The starting design is a nanobody directed at a bacterial thiamine-binding protein domain-containing protein. Structures and binding outcomes throughout are computed, not measured.

Target sequence: MKVMIQVSVYPLGTEKIGERVMEAIQAISDMGLETFTNPMSTTISCELEDGLEALGKMYRAIGQDGKAIMNVTVSNACG

Starting nanobody: QVQLQESGGGLVQPGGSLRLSCAASGSISSILSEGWYRQDPGKGRELVALIFSSGGTNYAGSVKGRFTISRDNAKNTVYLEMSSLKPEDTAVYYCNAWRLGDHGRNEHFWGQGTQVTVSS

Co-folded model of the target and the binder:
Amino acid sequence: MKVMIQVSVYPLGTEKIGERVMEAIQAISDMGLETFTNPMSTTISCELEDGLEALGKMYRAIGQDGKAIMNVTVSNACG
Amino acid sequence: QVQLQESGGGLVQPGGSLRLSCAASGSISSILSEGWYRQDPGKGRELVALIFSSGGTNYAGSVKGRFTISRDNAKNTVYLEMSSLKPEDTAVYYCNAWRLGDHGRNEHFWGQGTQVTVSS
């Protein structure tokens, strides 16, 4: 099932917010997924199962050593 | 396009040191981060170290305290200084660069890899 995932991560308790967000995006760099990043979020175009794996990798990259919030929207209606 | 050329791999004894280099060329002005990954045969690539355009760094727990990533902006080259090398550090090491392309497209570039072997 093809989906579009919009994900935003909010690292907490750090002044290096931008670097933590970049670590999350970098965590899925080897998955071969089409992704787009703007100031508000990252969009992932993928199969559903790959997207769920990607979300897990992104959260673990920043949530193991700190607190973080992740907002996710998943849609099969984008095209 | 970004082209990455790794060098500096080789055979080293346990406890030894190596310095890997990754020279970047092409459309490099929009690179957000560079880094090193490594891969054992039959396994996925493991993150080793990252350096961001801000100068910040991140390391895998297994190499923290032994490996150092740095950048020479004049040479557009990223280095991985590896010390206290162990047999488990044996792998093909890949340089990676992350560039933000048109309309926010995330673009990742990889080198061809350089072999590091730690054995007596």

Residues are numbered sequentially along each chain, not by an antibody scheme. The nanobody lies along a target helix running from Glu19 to Asp30, gripping it with CDR2, CDR3 and the framework residues Tyr37 and Trp110. CDR3 also pairs its backbone with a neighboring target strand at Thr35 and Thr37. Edits are always in the binder, and each variant is compared with the current lead, initially this design.

## Variant 1

Q: What's the predicted binding outcome of Leu50Met with Gly56Glu?

A: A reduction. In CDR2, Leu50 rests against target Gln26, and Gly56 grazes target Glu19. A new glutamate could repel Glu19, but the variant cannot be placed reliably, so neither edit can be singled out.

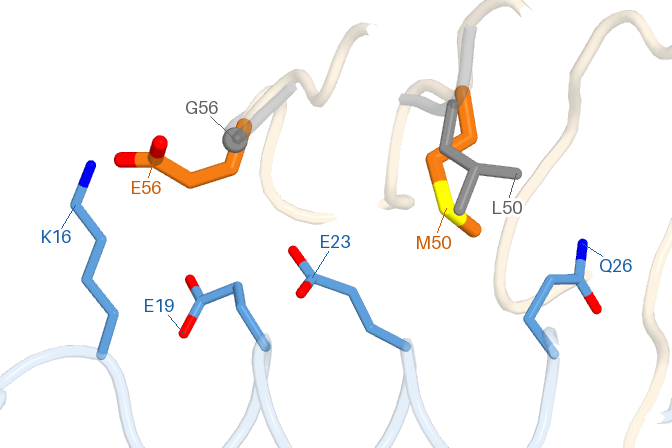
Leu50Met and Gly56Glu near target Glu19, Glu23 and Gln26, with old side chains gray, new ones orange and target residues blue. The close-ups each come from a single predicted structure, whose polar contacts are dashed; only those that persist from model to model count as bonds in the text.

## Variant 2

Q: Is the Asn106His variant predicted to bind more tightly or more loosely?

A: More loosely. Asn106 in CDR3 pairs with the backbone of target Thr35 and hydrogen-bonds to Thr35 and Thr37. A bulkier ring may not fit that polar network, though no dependable pose emerges to show it.

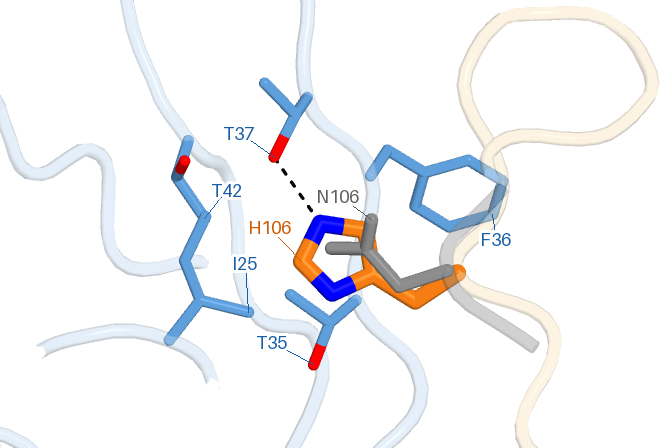
Asn106His with target Ile25, Thr35 and Thr37.

## Variant 3

Q: Is Leu32Trp with Leu50Met predicted to be beneficial, detrimental or neutral?

A: Detrimental. Leu32 in CDR1 only brushes target Met22, while Leu50 meets target Gln26. The new pose is uncertain. Both variants containing Met50 lose ground, which casts suspicion on it without isolating it.

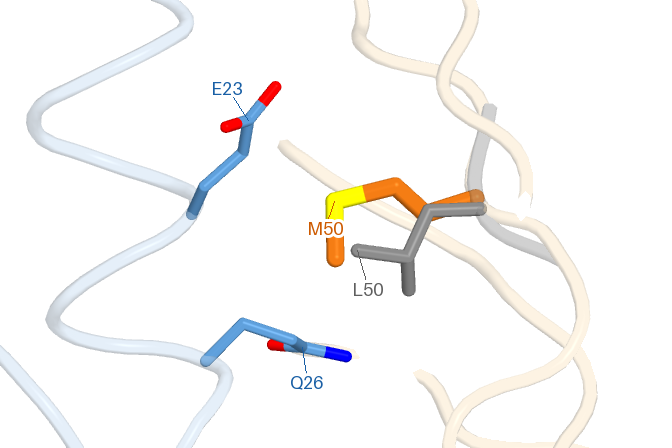
Leu50Met with target Glu23 and Gln26.

## Variant 4

Q: Does Trp98Tyr impair predicted binding?

A: No, it improves it. Tyrosine keeps this CDR3 position's contacts with target Met22 and Ile25 and adds Gln26. Binder Leu32 now settles against Met22, Ser33 hydrogen-bonds to Gln26, and Arg45 makes a backbone hydrogen bond with target Asp30. The smaller ring probably lets the binder sit closer to the helix. This becomes the current lead.

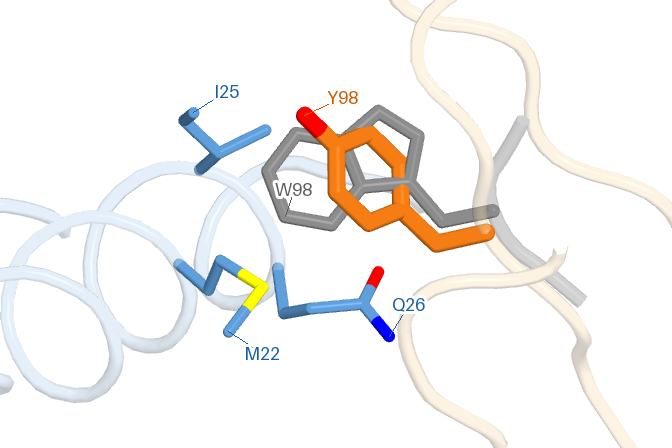
Trp98Tyr with target Met22, Ile25 and Gln26.

## Variant 5

Q: What's the predicted verdict on Leu32Lys with Asn96Ser?

A: No real change. Lysine still lies against target Met22, presumably through its hydrocarbon stem. Ser96 in CDR3 loses asparagine's hydrogen bond to target Gln26, and binder His108 swaps its own bond to Gln26 for simple contact. The contacts don't explain why these losses cost so little. Neither edit is kept.

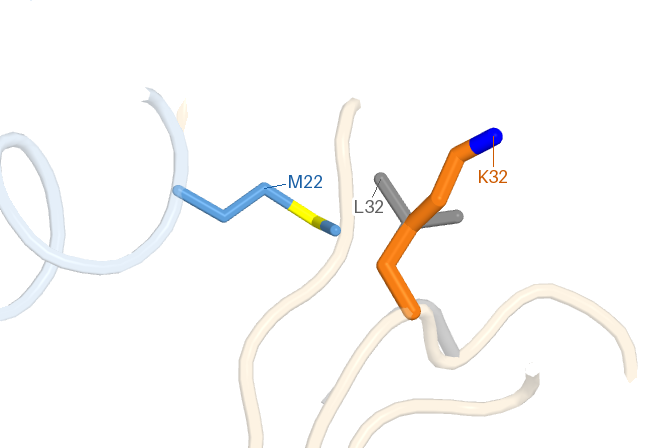
Leu32Lys with target Met22.

## Variant 6

Q: What does Asn58Arg with Leu100Ile do to predicted binding?

A: It improves it. In CDR2, Asn58's hydrogen bond to target Glu23 gives way to salt bridges from Arg58 to Glu23 and Asp65, although the arginine also lies against the like-charged target Arg20. In CDR3, Ile100 sits against target Thr37, which leucine hardly reached. Binder Phe52 loses contact with Glu23. Charge pairing is a plausible cause of the gain, but the edits are not separated. Both enter the current lead.

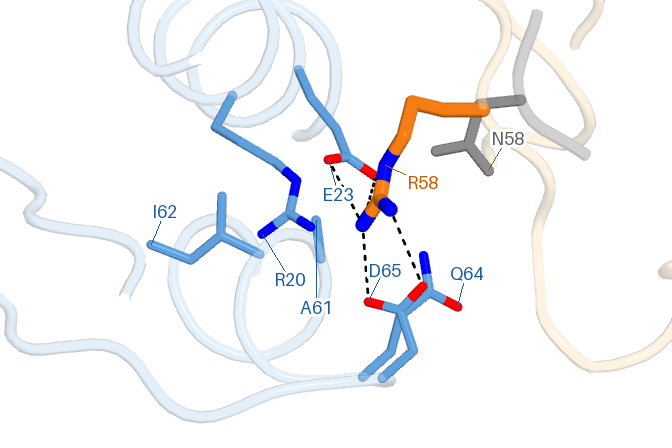
Asn58Arg with target Arg20, Glu23 and Asp65.

## Variant 7

Q: Is Leu32Lys alone expected to make a tighter or a looser binder?

A: Neither; predicted affinity roughly matches the current lead. Lysine now only skims target Met22, and binder Ile100 slips off target Thr37. Neither contact seems essential. Leu32 stays.

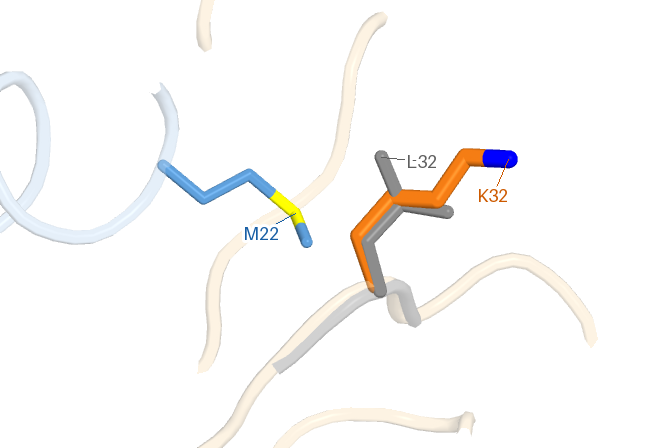
Leu32Lys with target Met22.

## Variant 8

Q: Which label fits the prediction for Asn96Ser alone: beneficial, detrimental or neutral?

A: Detrimental. The hydrogen bond to target Gln26 goes, and the pose shifts. Binder Tyr37 trades its bonds to target Gln26 and Ser29 for one to Asp30, Arg45 loses its bond to Asp30, and Leu32 reaches target Ile25. In this setting, Asn96 appears to help hold the binder in register along the helix.

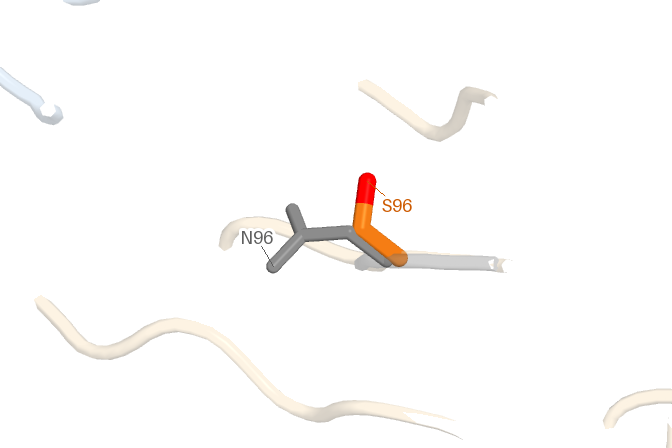
Asn96Ser, with the old binder laid onto the new pose and no target residue near enough to draw.

## Variant 9

Q: Is Ser33Tyr with Asn106Ser predicted to impair binding?

A: Yes, severely. In CDR1, Tyr33 replaces serine's hydrogen bond to target Gln26 with packing against Met22 and Gln26. Ser106 keeps the bonds to target Thr35 but no longer reaches Thr37 or Ile25. Binder Lys64 also loses its salt bridge to target Asp65. Each edit removes a hydrogen bond, so either could be responsible.

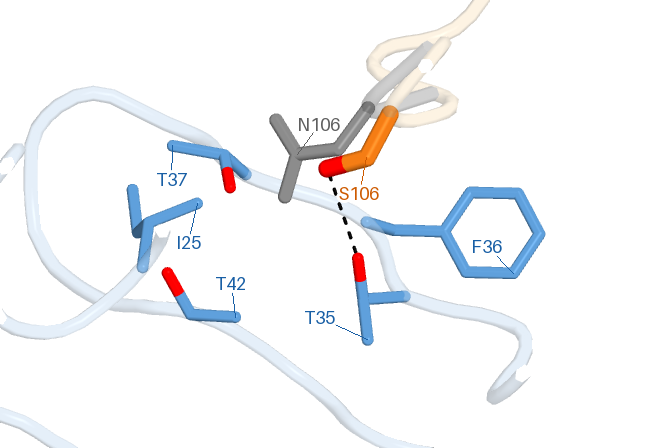
Asn106Ser with target Ile25, Thr35 and Thr37.

## Variant 10

Q: How do the predictions judge Phe52Tyr with Tyr98Trp?

A: Very unfavorably, with much weaker binding. Position 52 in CDR2 still touches target Glu19 and Met22, and position 98 still touches Met22, Ile25 and Gln26. However, the Leu32 contact with Met22 and the Arg45 bond to Asp30, both of which arrived with Tyr98, disappear. This fits tryptophan being too bulky, though Tyr52 may add to the loss.

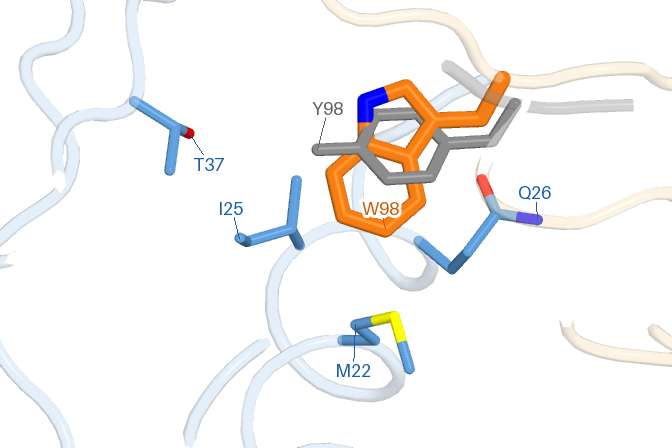
Tyr98Trp with target Met22, Ile25 and Gln26.

## Variant 11

Q: What's the computed binding outcome of Ile100Phe with Gly104Ser?

A: A large reduction. Phe100 stays against target Thr37, but Ser104 loses glycine's backbone hydrogen bond to that residue and only grazes target Phe36. The pose shifts, breaking binder Tyr37's bonds to Gln26 and Ser29 and Arg45's bond to Asp30. Either edit might disturb how CDR3 meets the strand.

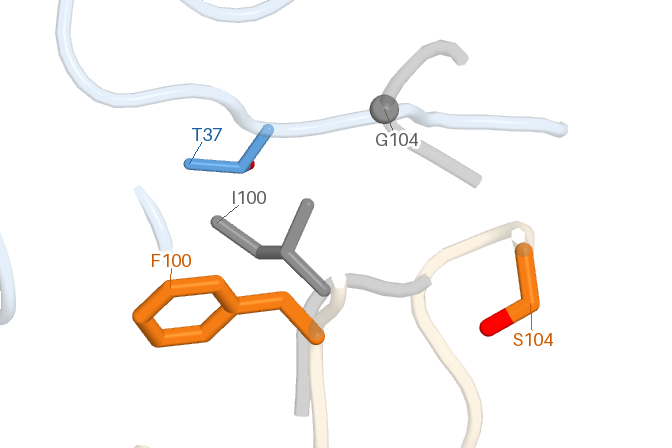
Gly104Ser and Ile100Phe with target Thr37, the old binder laid onto the new pose.

## Variant 12

Q: Does Leu32Gly give tighter or looser predicted binding?

A: Looser. Glycine all but loses contact with target Met22. Lysine did so too without penalty, so that loss alone is not the explanation. Glycine may also leave a cavity or make CDR1 too flexible.

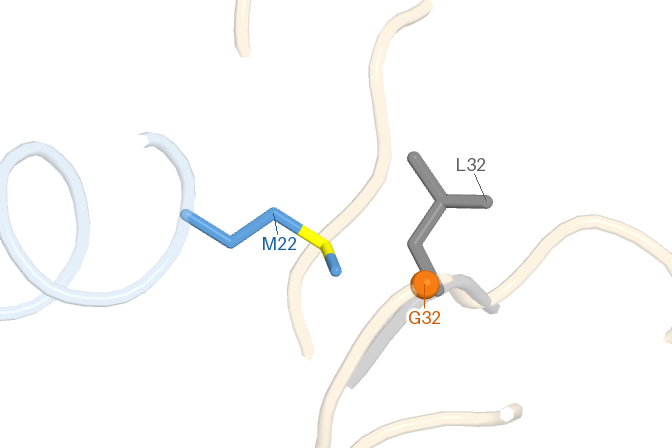
Leu32Gly with target Met22.

## Variant 13

Q: Is Leu32Ile with Phe52Ile expected to be beneficial, detrimental or neutral?

A: Strongly detrimental. Both isoleucines still touch target Met22, and Ile52 keeps Glu19. Yet binder Ser54 loses its hydrogen bond to Glu19, and Asn106 loses contact with target Ile25. Side chains that branch near the backbone may fit this surface poorly, but their separate effects are unknown.

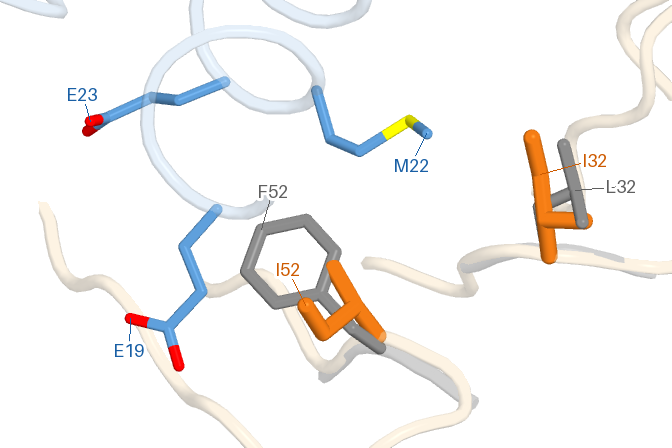
Phe52Ile and Leu32Ile with target Glu19, Met22 and Glu23.

## Variant 14

Q: Does Asn96Ser with His108Val impair modelled binding?

A: No, it improves it. Both CDR3 positions give up hydrogen bonds to target Gln26, while Val108 keeps histidine's contact with target Ser29. Binder Tyr37 loses its bond to Ser29, Ile100 leaves Thr37 and Trp110 leaves Asp30, so the contacts don't explain the gain. Asn96Ser alone hurts this same lead, so valine makes the difference alongside Ser96, but it is untested alone. Both edits join the current lead.

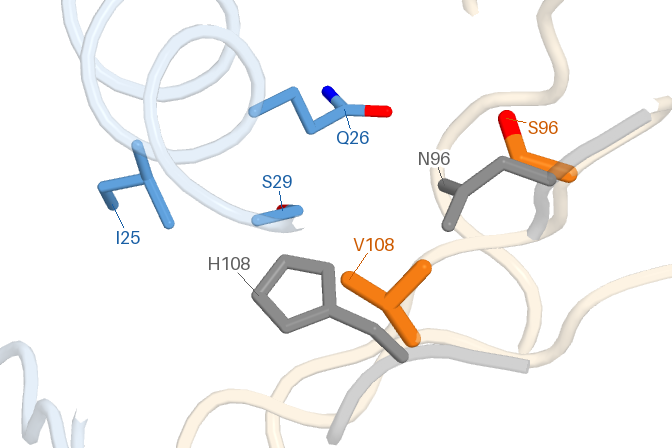
His108Val and Asn96Ser with target Ile25, Gln26 and Ser29.

## Variant 15

Q: What's the predicted verdict on Gly56Phe with Arg58Tyr?

A: Unfavorable, with far weaker binding. Tyrosine cannot reproduce Arg58's salt bridges to target Glu23 and Asp65, and phenylalanine adds bulk where glycine just reaches target Glu19. Both are plausible causes, but there is no trustworthy pose to check.

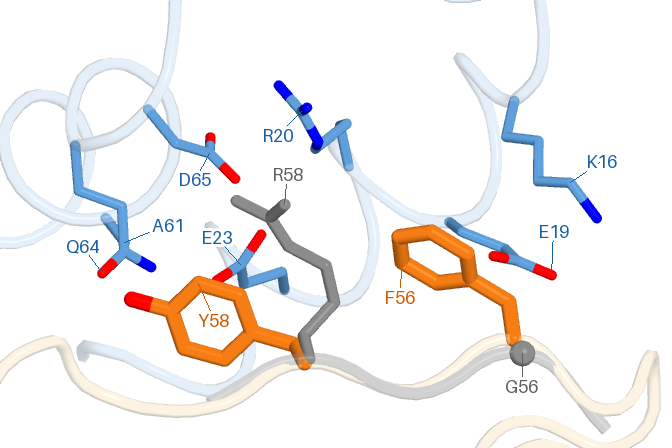
Arg58Tyr and Gly56Phe near target Glu19, Arg20, Glu23 and Asp65, with the variant laid onto the earlier design's pose.

## Variant 16

Q: How does Gly104Ala affect predicted binding?

A: There is no meaningful shift. Alanine preserves the backbone hydrogen bond to target Thr37, suggesting there is room for a methyl group. Gly104 stays.

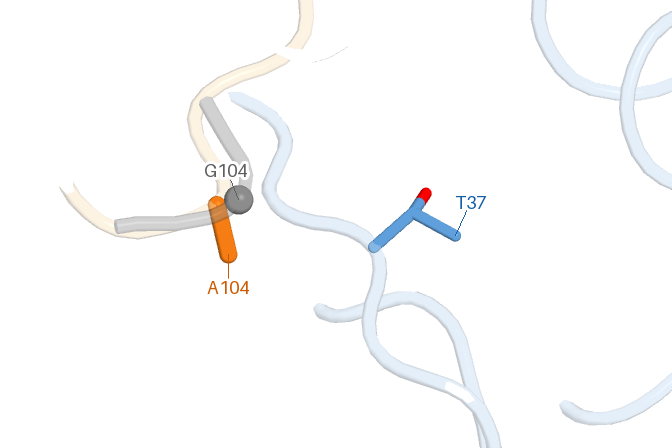
Gly104Ala with target Thr37.

## The final design

The best design is variant 14, carrying Asn58Arg, Asn96Ser, Trp98Tyr, Leu100Ile and His108Val. It is predicted to bind far better than the start, and its interface is modelled with confidence.

Final nanobody: QVQLQESGGGLVQPGGSLRLSCAASGSISSILSEGWYRQDPGKGRELVALIFSSGGTRYAGSVKGRFTISRDNAKNTVYLEMSSLKPEDTAVYYCSAYRIGDHGRNEVFWGQGTQVTVSS

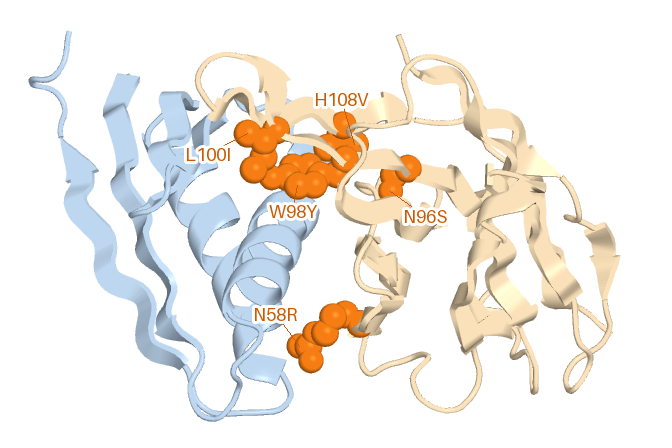
The whole final complex, with the target pale blue, the binder pale orange and side chains that differ from the start as orange spheres.

## What this target wants

On the helix, the predictions favor close-fitting side chains around target Met22, Ile25 and Gln26, above all tyrosine rather than tryptophan at binder position 98. The best design retains Leu50 and Phe52, plus Ser33 and Ser54 for hydrogen bonds to Gln26 and Glu19, though none of these is edited alone. Position 32 accepts leucine or lysine. Near target Ser29, Val108 is favored together with Ser96.

Facing the acidic target residues Glu23 and Asp65, the predictions favor Arg58, introduced together with Ile100. Binder Lys64 and Arg105 add salt bridges to target Asp65 and Glu34. Along the strand, they favor Asn106 for bonding to Thr35 and Thr37, and glycine or alanine at 104 to keep the backbone paired.

The predictions argue against glycine at 32, histidine at 106, and Ser96 as a lone edit. They also disfavor every variant that enlarges Gly56 or replaces Leu50 or Phe52, although a second edit may share the blame each time.